Scientist: The target is Rep50, a bacterial protein, and the binder is a nanobody.

Target sequence: MSKNKDQRARTWTSVVYPESAPENWREILDGYHVPWVESPLHDKDVNPDGEVKKAHWHIILFFDGKKSFEQVQEITDALNAPIPQKAANAKGLVRYLIHMDNPEKYQYKRDEIVCHCGADIDEYFALSSSSRRVVFGEMVDFIMDSEIDNYADFLLYCRKHSEDEWFDIAVNHNTLAINKLLDAIYQKNNPKNKTKNVSLDEKVSQAKEMKNQGVKLAVIADTLGISRATLYRYLNK

Starting nanobody: QLQLVESGGGLVQAGGSMRLSCAASRNIENDTVGWHRQAPGKQRELVAKINDGITYYADSVKGRFTISRDNTKNTVYLQMNSLKVEDTAVYYCAAWDWEDFKEYWGQGTQVTVSS

Computed backbone of the complex, before any changes:
Amino acid sequence: MSKNKDQRARTWTSVVYPESAPENWREILDGYHVPWVESPLHDKDVNPDGEVKKAHWHIILFFDGKKSFEQVQEITDALNAPIPQKAANAKGLVRYLIHMDNPEKYQYKRDEIVCHCGADIDEYFALSSSSRRVVFGEMVDFIMDSEIDNYADFLLYCRKHSEDEWFDIAVNHNTLAINKLLDAIYQKNNPKNKTKNVSLDEKVSQAKEMKNQGVKLAVIADTLGISRATLYRYLNK
Amino acid sequence: QLQLVESGGGLVQAGGSMRLSCAASRNIENDTVGWHRQAPGKQRELVAKINDGITYYADSVKGRFTISRDNTKNTVYLQMNSLKVEDTAVYYCAAWDWEDFKEYWGQGTQVTVSS
């Protein structure tokens, strides 16, 4: 019964073989004006018997509205590609373009994914909340062991060393905590620049926020200029 | 941890028919399941696949082969009619699991078409 399962979807995937595709297949696909992405050329994938599979690209098409199989098949037919499949989980599929979550397979590089017609895949590589907390702790440990004492220099470090996860966390998730940490380091290094006293209520709020973001207690106490005992009292408020 | 077991292969005369079965260790209603074949000295090729009721067939088998699925038995079938000597191969059942993004394969079953 068609009522129980919608056959249409917004995201579709297929495979393109160099041996079968028209030489201008990318131009053909671009002509449909649909955001799409292509994987690196998968020329190192293996069958269960260890034999190398035919070289291929994975493609993912991201439609604005739901499309039927027949609508998408018209596109894949133009590419001489196998029939399309609905993507039930776009995040997992995008990460599969490079086998990110399949460590037993050959690992392709993220920067070899090519985005076309305005496709943007950055959201599909975002960390979970729990993973972000662990990574944020590592960022704090690094900052505390470094000579970096301001937010701009930390962002420049992240870009220079391709720390894309750290950059994302610093800009999109834990911006306040990072800024407060770096401000405190800067003030410690420049004691002539006295700051206005922060109210007790504000320090308590800052302590709880920093702990929830995964900052170690010793770092919180140092950042806020309070003893470990005082910090425990703040966190219990 | 999907396991697939093919059966139904064997020897058949050209022009004859044969049905292959692929039994799965769990419900495969939401998986993409296909039959591949590998003839001696050739690369493994997709023959037919089924996903959510949508079927696909390679040009070499269109009109002769039919893939179907019985979800109550967790089984996918390949009905092969008007068999040709060129259809001689080891036939493999494969499934793509959309939950863990892994490809699972059976052990294969030999189909031999004699003239």

What is the site like?

Colleague: Structures and outcomes here are all computed, not measured. Numbering is sequential along each chain and follows no antibody scheme. The site is mostly loops, including the target's Ile83 to Lys86, which CDR1 and CDR2 meet. CDR3 lies against the target's helical residues Gly92, Leu93 and Tyr96.

Scientist: What does p.Ile54Asn do in the nanobody's CDR2?

Colleague: It gives a large predicted gain and becomes the running best. Both side chains rest against the target's Phe69. Elsewhere, binder Arg44 and Tyr56 now meet target Asn47 and Pro82 respectively, while binder Trp98 leaves target Ala87. The polar amide may let the nanobody settle differently.

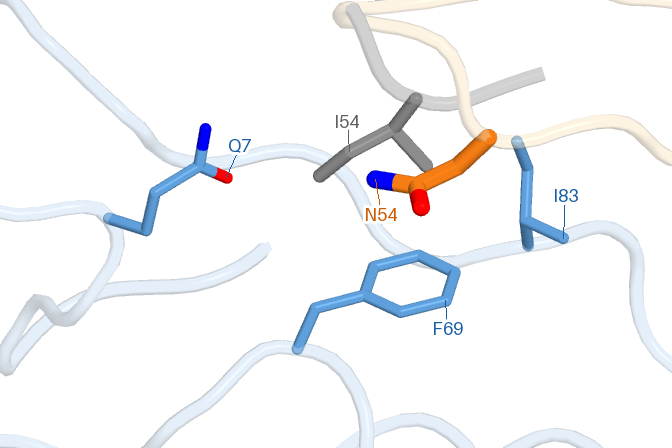
The p.Ile54Asn site, with the old side chain gray, the new one orange and target Gln7, Phe69 and Ile83 blue. Throughout, dashed lines are the polar contacts of just the one model drawn; only those that persist from model to model count as bonds in the text.

Scientist: And p.Trp98His, in CDR3?

Colleague: Predicted affinity falls sharply. Tryptophan lies against the target's Gln85, whereas histidine finds no lasting partner, perhaps because its ring is smaller. Binder Trp96 and Phe101 gain some packing, but the latter's backbone hydrogen bond to target Asn102 disappears.

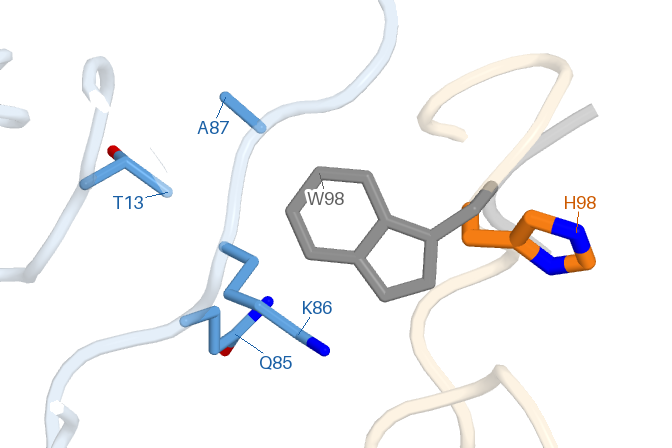
The p.Trp98His replacement with target Thr13, Gln85, Lys86 and Ala87.

Scientist: How does p.Asn51Arg fare in CDR2?

Colleague: It is predicted to be strongly deleterious. Asparagine only grazes the target's Gln85, and the mutant cannot be placed reliably on the target, so contacts offer no explanation.

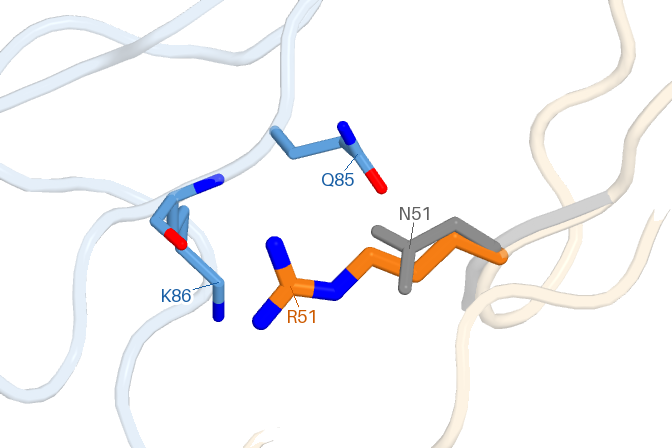
The p.Asn51Arg mutant laid onto the earlier pose, with target Gln85 and Lys86.

Scientist: What about p.Asp100Gly, in CDR3?

Colleague: Predicted affinity rises, and this replacement joins Asn54 in the running best. Neither residue touches the target consistently, so contacts don't explain it. Extra loop flexibility or the removal of a charge might help.

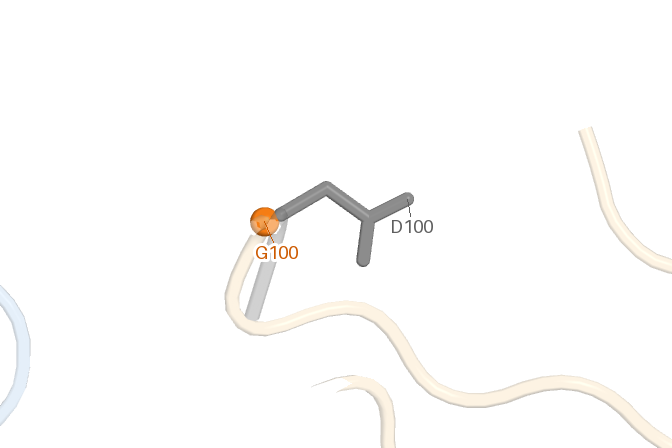
The p.Asp100Gly replacement, with no target residue near enough to draw.

Scientist: Does p.Asn30Lys, in CDR1, change anything?

Colleague: It is predicted to be about neutral and is not kept. In the running best, Asn30 has no stable partner on the target, and lysine finds none either.

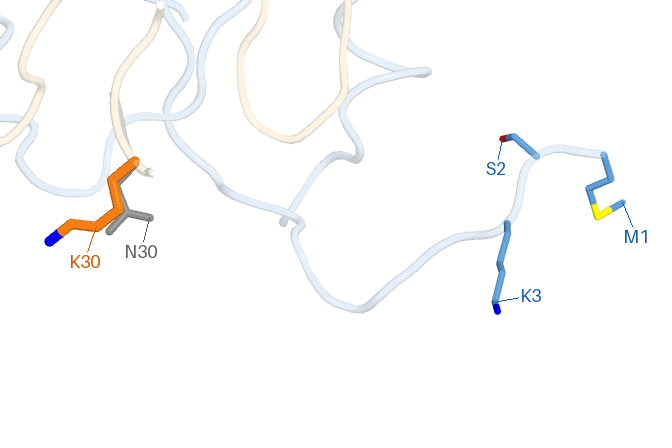
The p.Asn30Lys replacement with target Met1, Ser2 and Lys3.

Scientist: What happens with p.Trp96Phe, in CDR3?

Colleague: It is predicted to be beneficial and is carried forward. Either ring sits against the target's Tyr96, and binder Asp52 gains a hydrogen bond to target Gln85. The smaller ring may preserve aromatic packing while letting neighboring loops adjust.

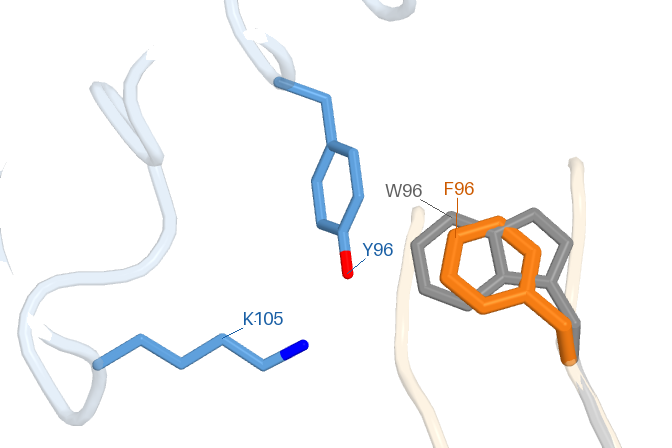
The p.Trp96Phe replacement with target Tyr96 and Lys105.

Scientist: And p.Asn54Ile, restoring the original CDR2 residue?

Colleague: That brings a large predicted loss, so Asn54 stays. Contact with target Phe69 persists, but binder Asn51 loses its hydrogen bond to the target's Pro84 backbone and its packing against Gln85. Binder Asp52 also loses its Gln85 bond. This suggests Asn54 helps position its neighbors.

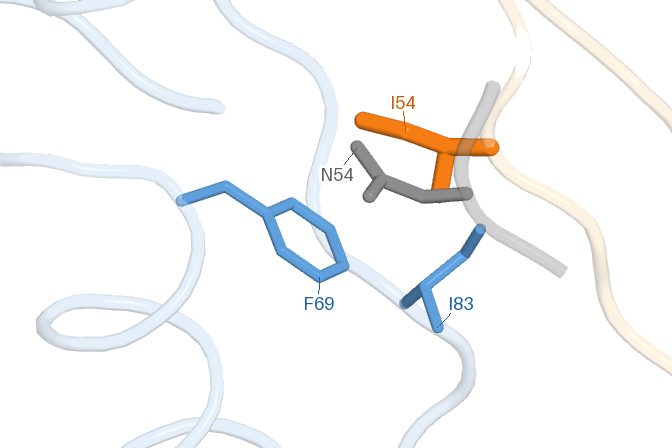
The p.Asn54Ile replacement with target Phe69 and Ile83.

Scientist: How about p.Trp98Val, in CDR3?

Colleague: Predicted affinity falls steeply. Tryptophan now spans the target's Thr13 and Gln85, while valine reaches only Gln85. Binder Asn51 also loses its hydrogen bonds to target Pro84 and Gln85. As with histidine, the side chain may be too small for this surface.

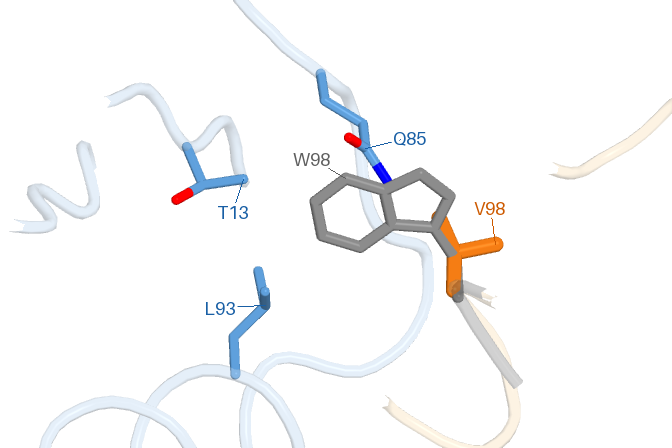
The p.Trp98Val replacement with target Thr13, Gln85 and Leu93.

Scientist: What does p.Thr32Trp do in CDR1?

Colleague: The result is a large predicted loss. Threonine hydrogen-bonds to the target's Gln85, which tryptophan merely brushes. Bonds from binder Asn51 to target Pro84 and binder Asp52 to target Gln85 also vanish, so the bulky ring probably disturbs this polar cluster.

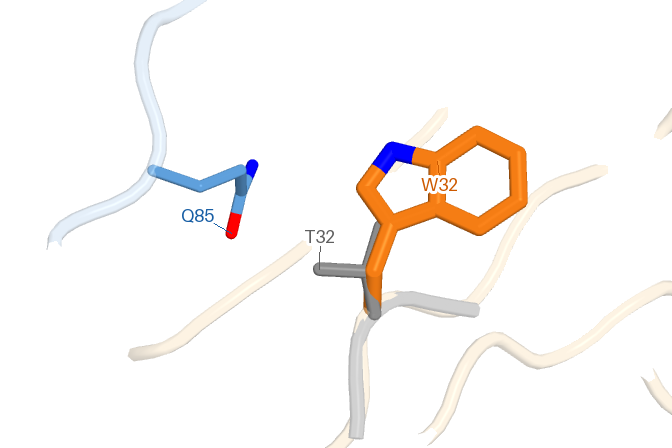
The p.Thr32Trp replacement with target Gln85.

Scientist: And p.Asp52Phe, in CDR2?

Colleague: It is predicted to be highly deleterious. Aspartate accepts a hydrogen bond from the target's Gln85, which a phenyl ring cannot replace. Phenylalanine only skims target Gln7, and binder Asn51 loses its bond to target Pro84.

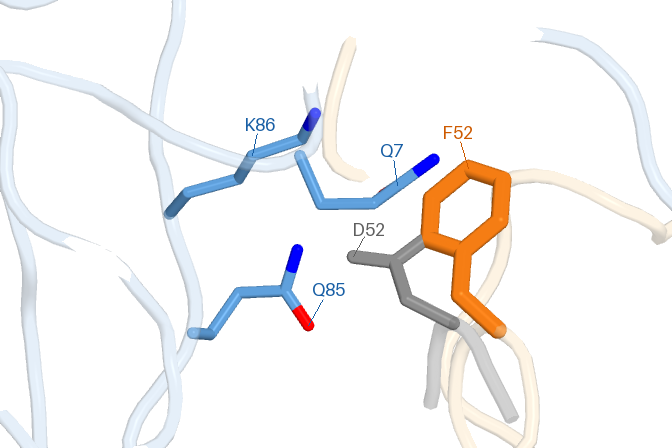
The p.Asp52Phe replacement with target Gln7, Gln85 and Lys86.

Scientist: What about p.Asn51Lys, next door?

Colleague: Predicted affinity falls. In the running best, asparagine hydrogen-bonds to both the target's Pro84 backbone and Gln85. Lysine keeps only the packing against Gln85, and binder Asp52 loses its bond there. A short amide that both donates and accepts seems to suit this spot better than long, positive lysine or arginine.

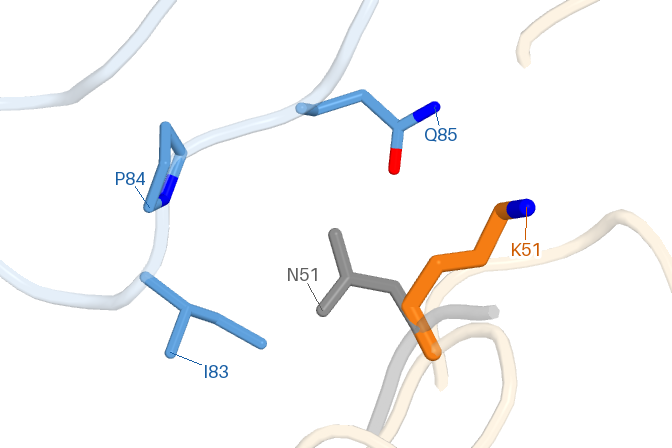
The p.Asn51Lys replacement with target Ile83, Pro84 and Gln85.

Scientist: How does p.Phe101His fare in CDR3?

Colleague: It brings a large predicted loss. Phenylalanine nestles against the target's Asn89, Gly92, Leu93 and Tyr96, with a backbone hydrogen bond to Asn102. Histidine keeps all but Tyr96. Binder Asp52 trades its bond to target Gln85 for a salt bridge with Lys86, binder Trp98 gains target Leu93, and binder Asn51 loses its Pro84 bond. The more polar ring may match this helical patch poorly.

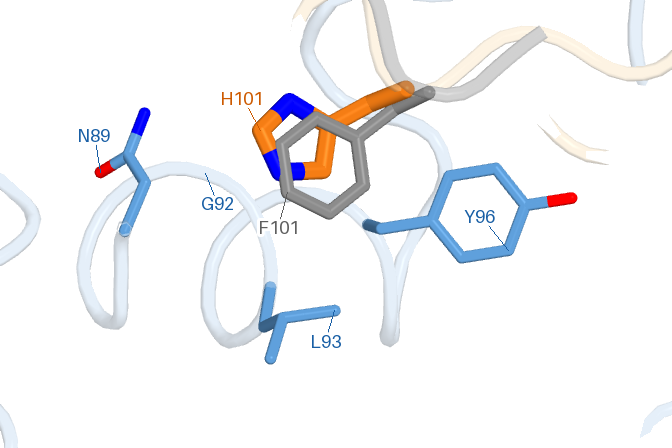
The p.Phe101His replacement with target Asn89, Gly92, Leu93 and Tyr96.

Scientist: And p.Phe101Leu?

Colleague: That mutant is predicted to be deleterious. Leucine retains the backbone bond but packs against only the target's Gly92, and binder Asp52 loses its bond to target Gln85. Hydrophobicity alone apparently cannot replace the flat ring.

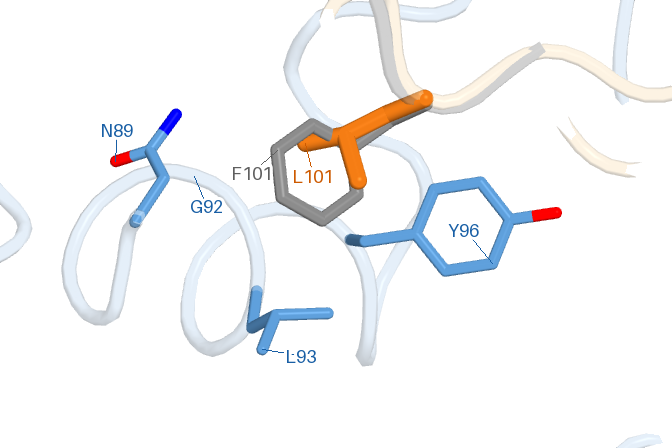
The p.Phe101Leu replacement with target Asn89, Gly92, Leu93 and Tyr96.

Scientist: What does p.Phe101Glu do?

Colleague: Predicted affinity falls a long way. No trustworthy arrangement of the complex emerges, so the new contacts are unknown. A charge is plausibly costly on the largely nonpolar patch that phenylalanine covers.

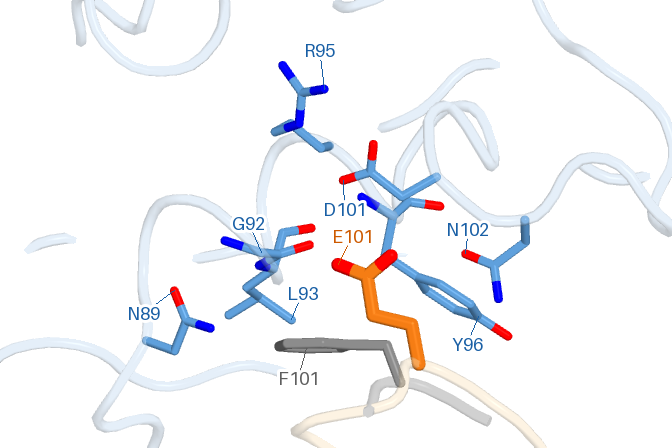
The p.Phe101Glu mutant laid onto the earlier pose, with target residues including Leu93, Arg95, Tyr96 and Asn102.

Scientist: And p.Phe101Asp?

Colleague: It too gives a large predicted loss, with a placement too uncertain to interpret. Aspartate presumably shares glutamate's difficulty, having a charge and no ring.

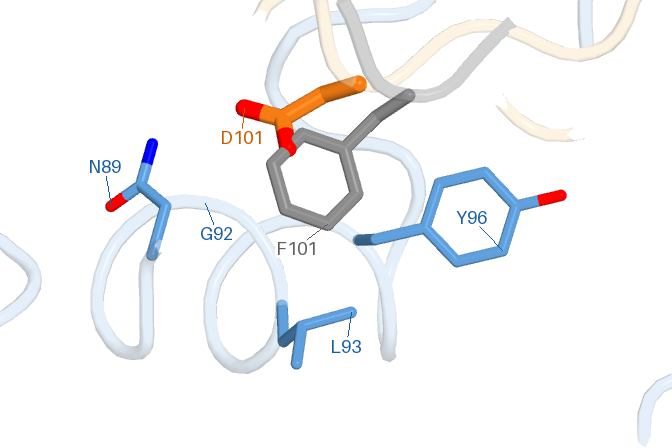
The p.Phe101Asp replacement with target Asn89, Gly92, Leu93 and Tyr96.

Scientist: Which design is best overall?

Colleague: The one carrying p.Ile54Asn, p.Asp100Gly and p.Trp96Phe. It shows a large predicted gain over the start, and its interface is modelled with confidence.

Final nanobody: QLQLVESGGGLVQAGGSMRLSCAASRNIENDTVGWHRQAPGKQRELVAKINDGNTYYADSVKGRFTISRDNTKNTVYLQMNSLKVEDTAVYYCAAFDWEGFKEYWGQGTQVTVSS

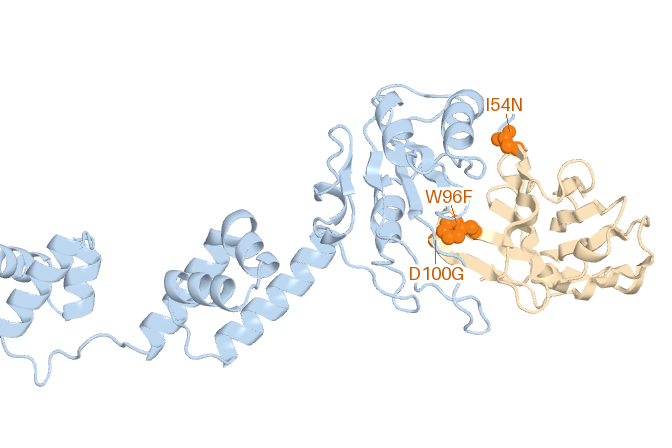
The final complex, with the target pale blue, the binder pale orange and side chains that differ from the start as orange spheres.

Scientist: So what does this target want from a binder?

Colleague: The predictions favor small polar side chains around the target's Gln85: binder Thr32, Asn51 and Asp52, with asparagine rather than isoleucine nearby at 54. In CDR3 they favor aromatics, with Phe101 over the target's Gly92, Leu93 and Tyr96, binder Phe96 against that same tyrosine, and binder Trp98 across target Thr13 and Gln85. Glycine is preferred to aspartate at 100. Salt bridges from binder Glu103 to target Lys53 and Lys105, and from binder Arg44 to target Asp49, also appear, though no mutant probes them.

For predicted affinity, avoid bulky rings at binder positions 32 and 52, long positive side chains at 51, smaller residues at 98, and polar, acidic or aliphatic substitutes for Phe101.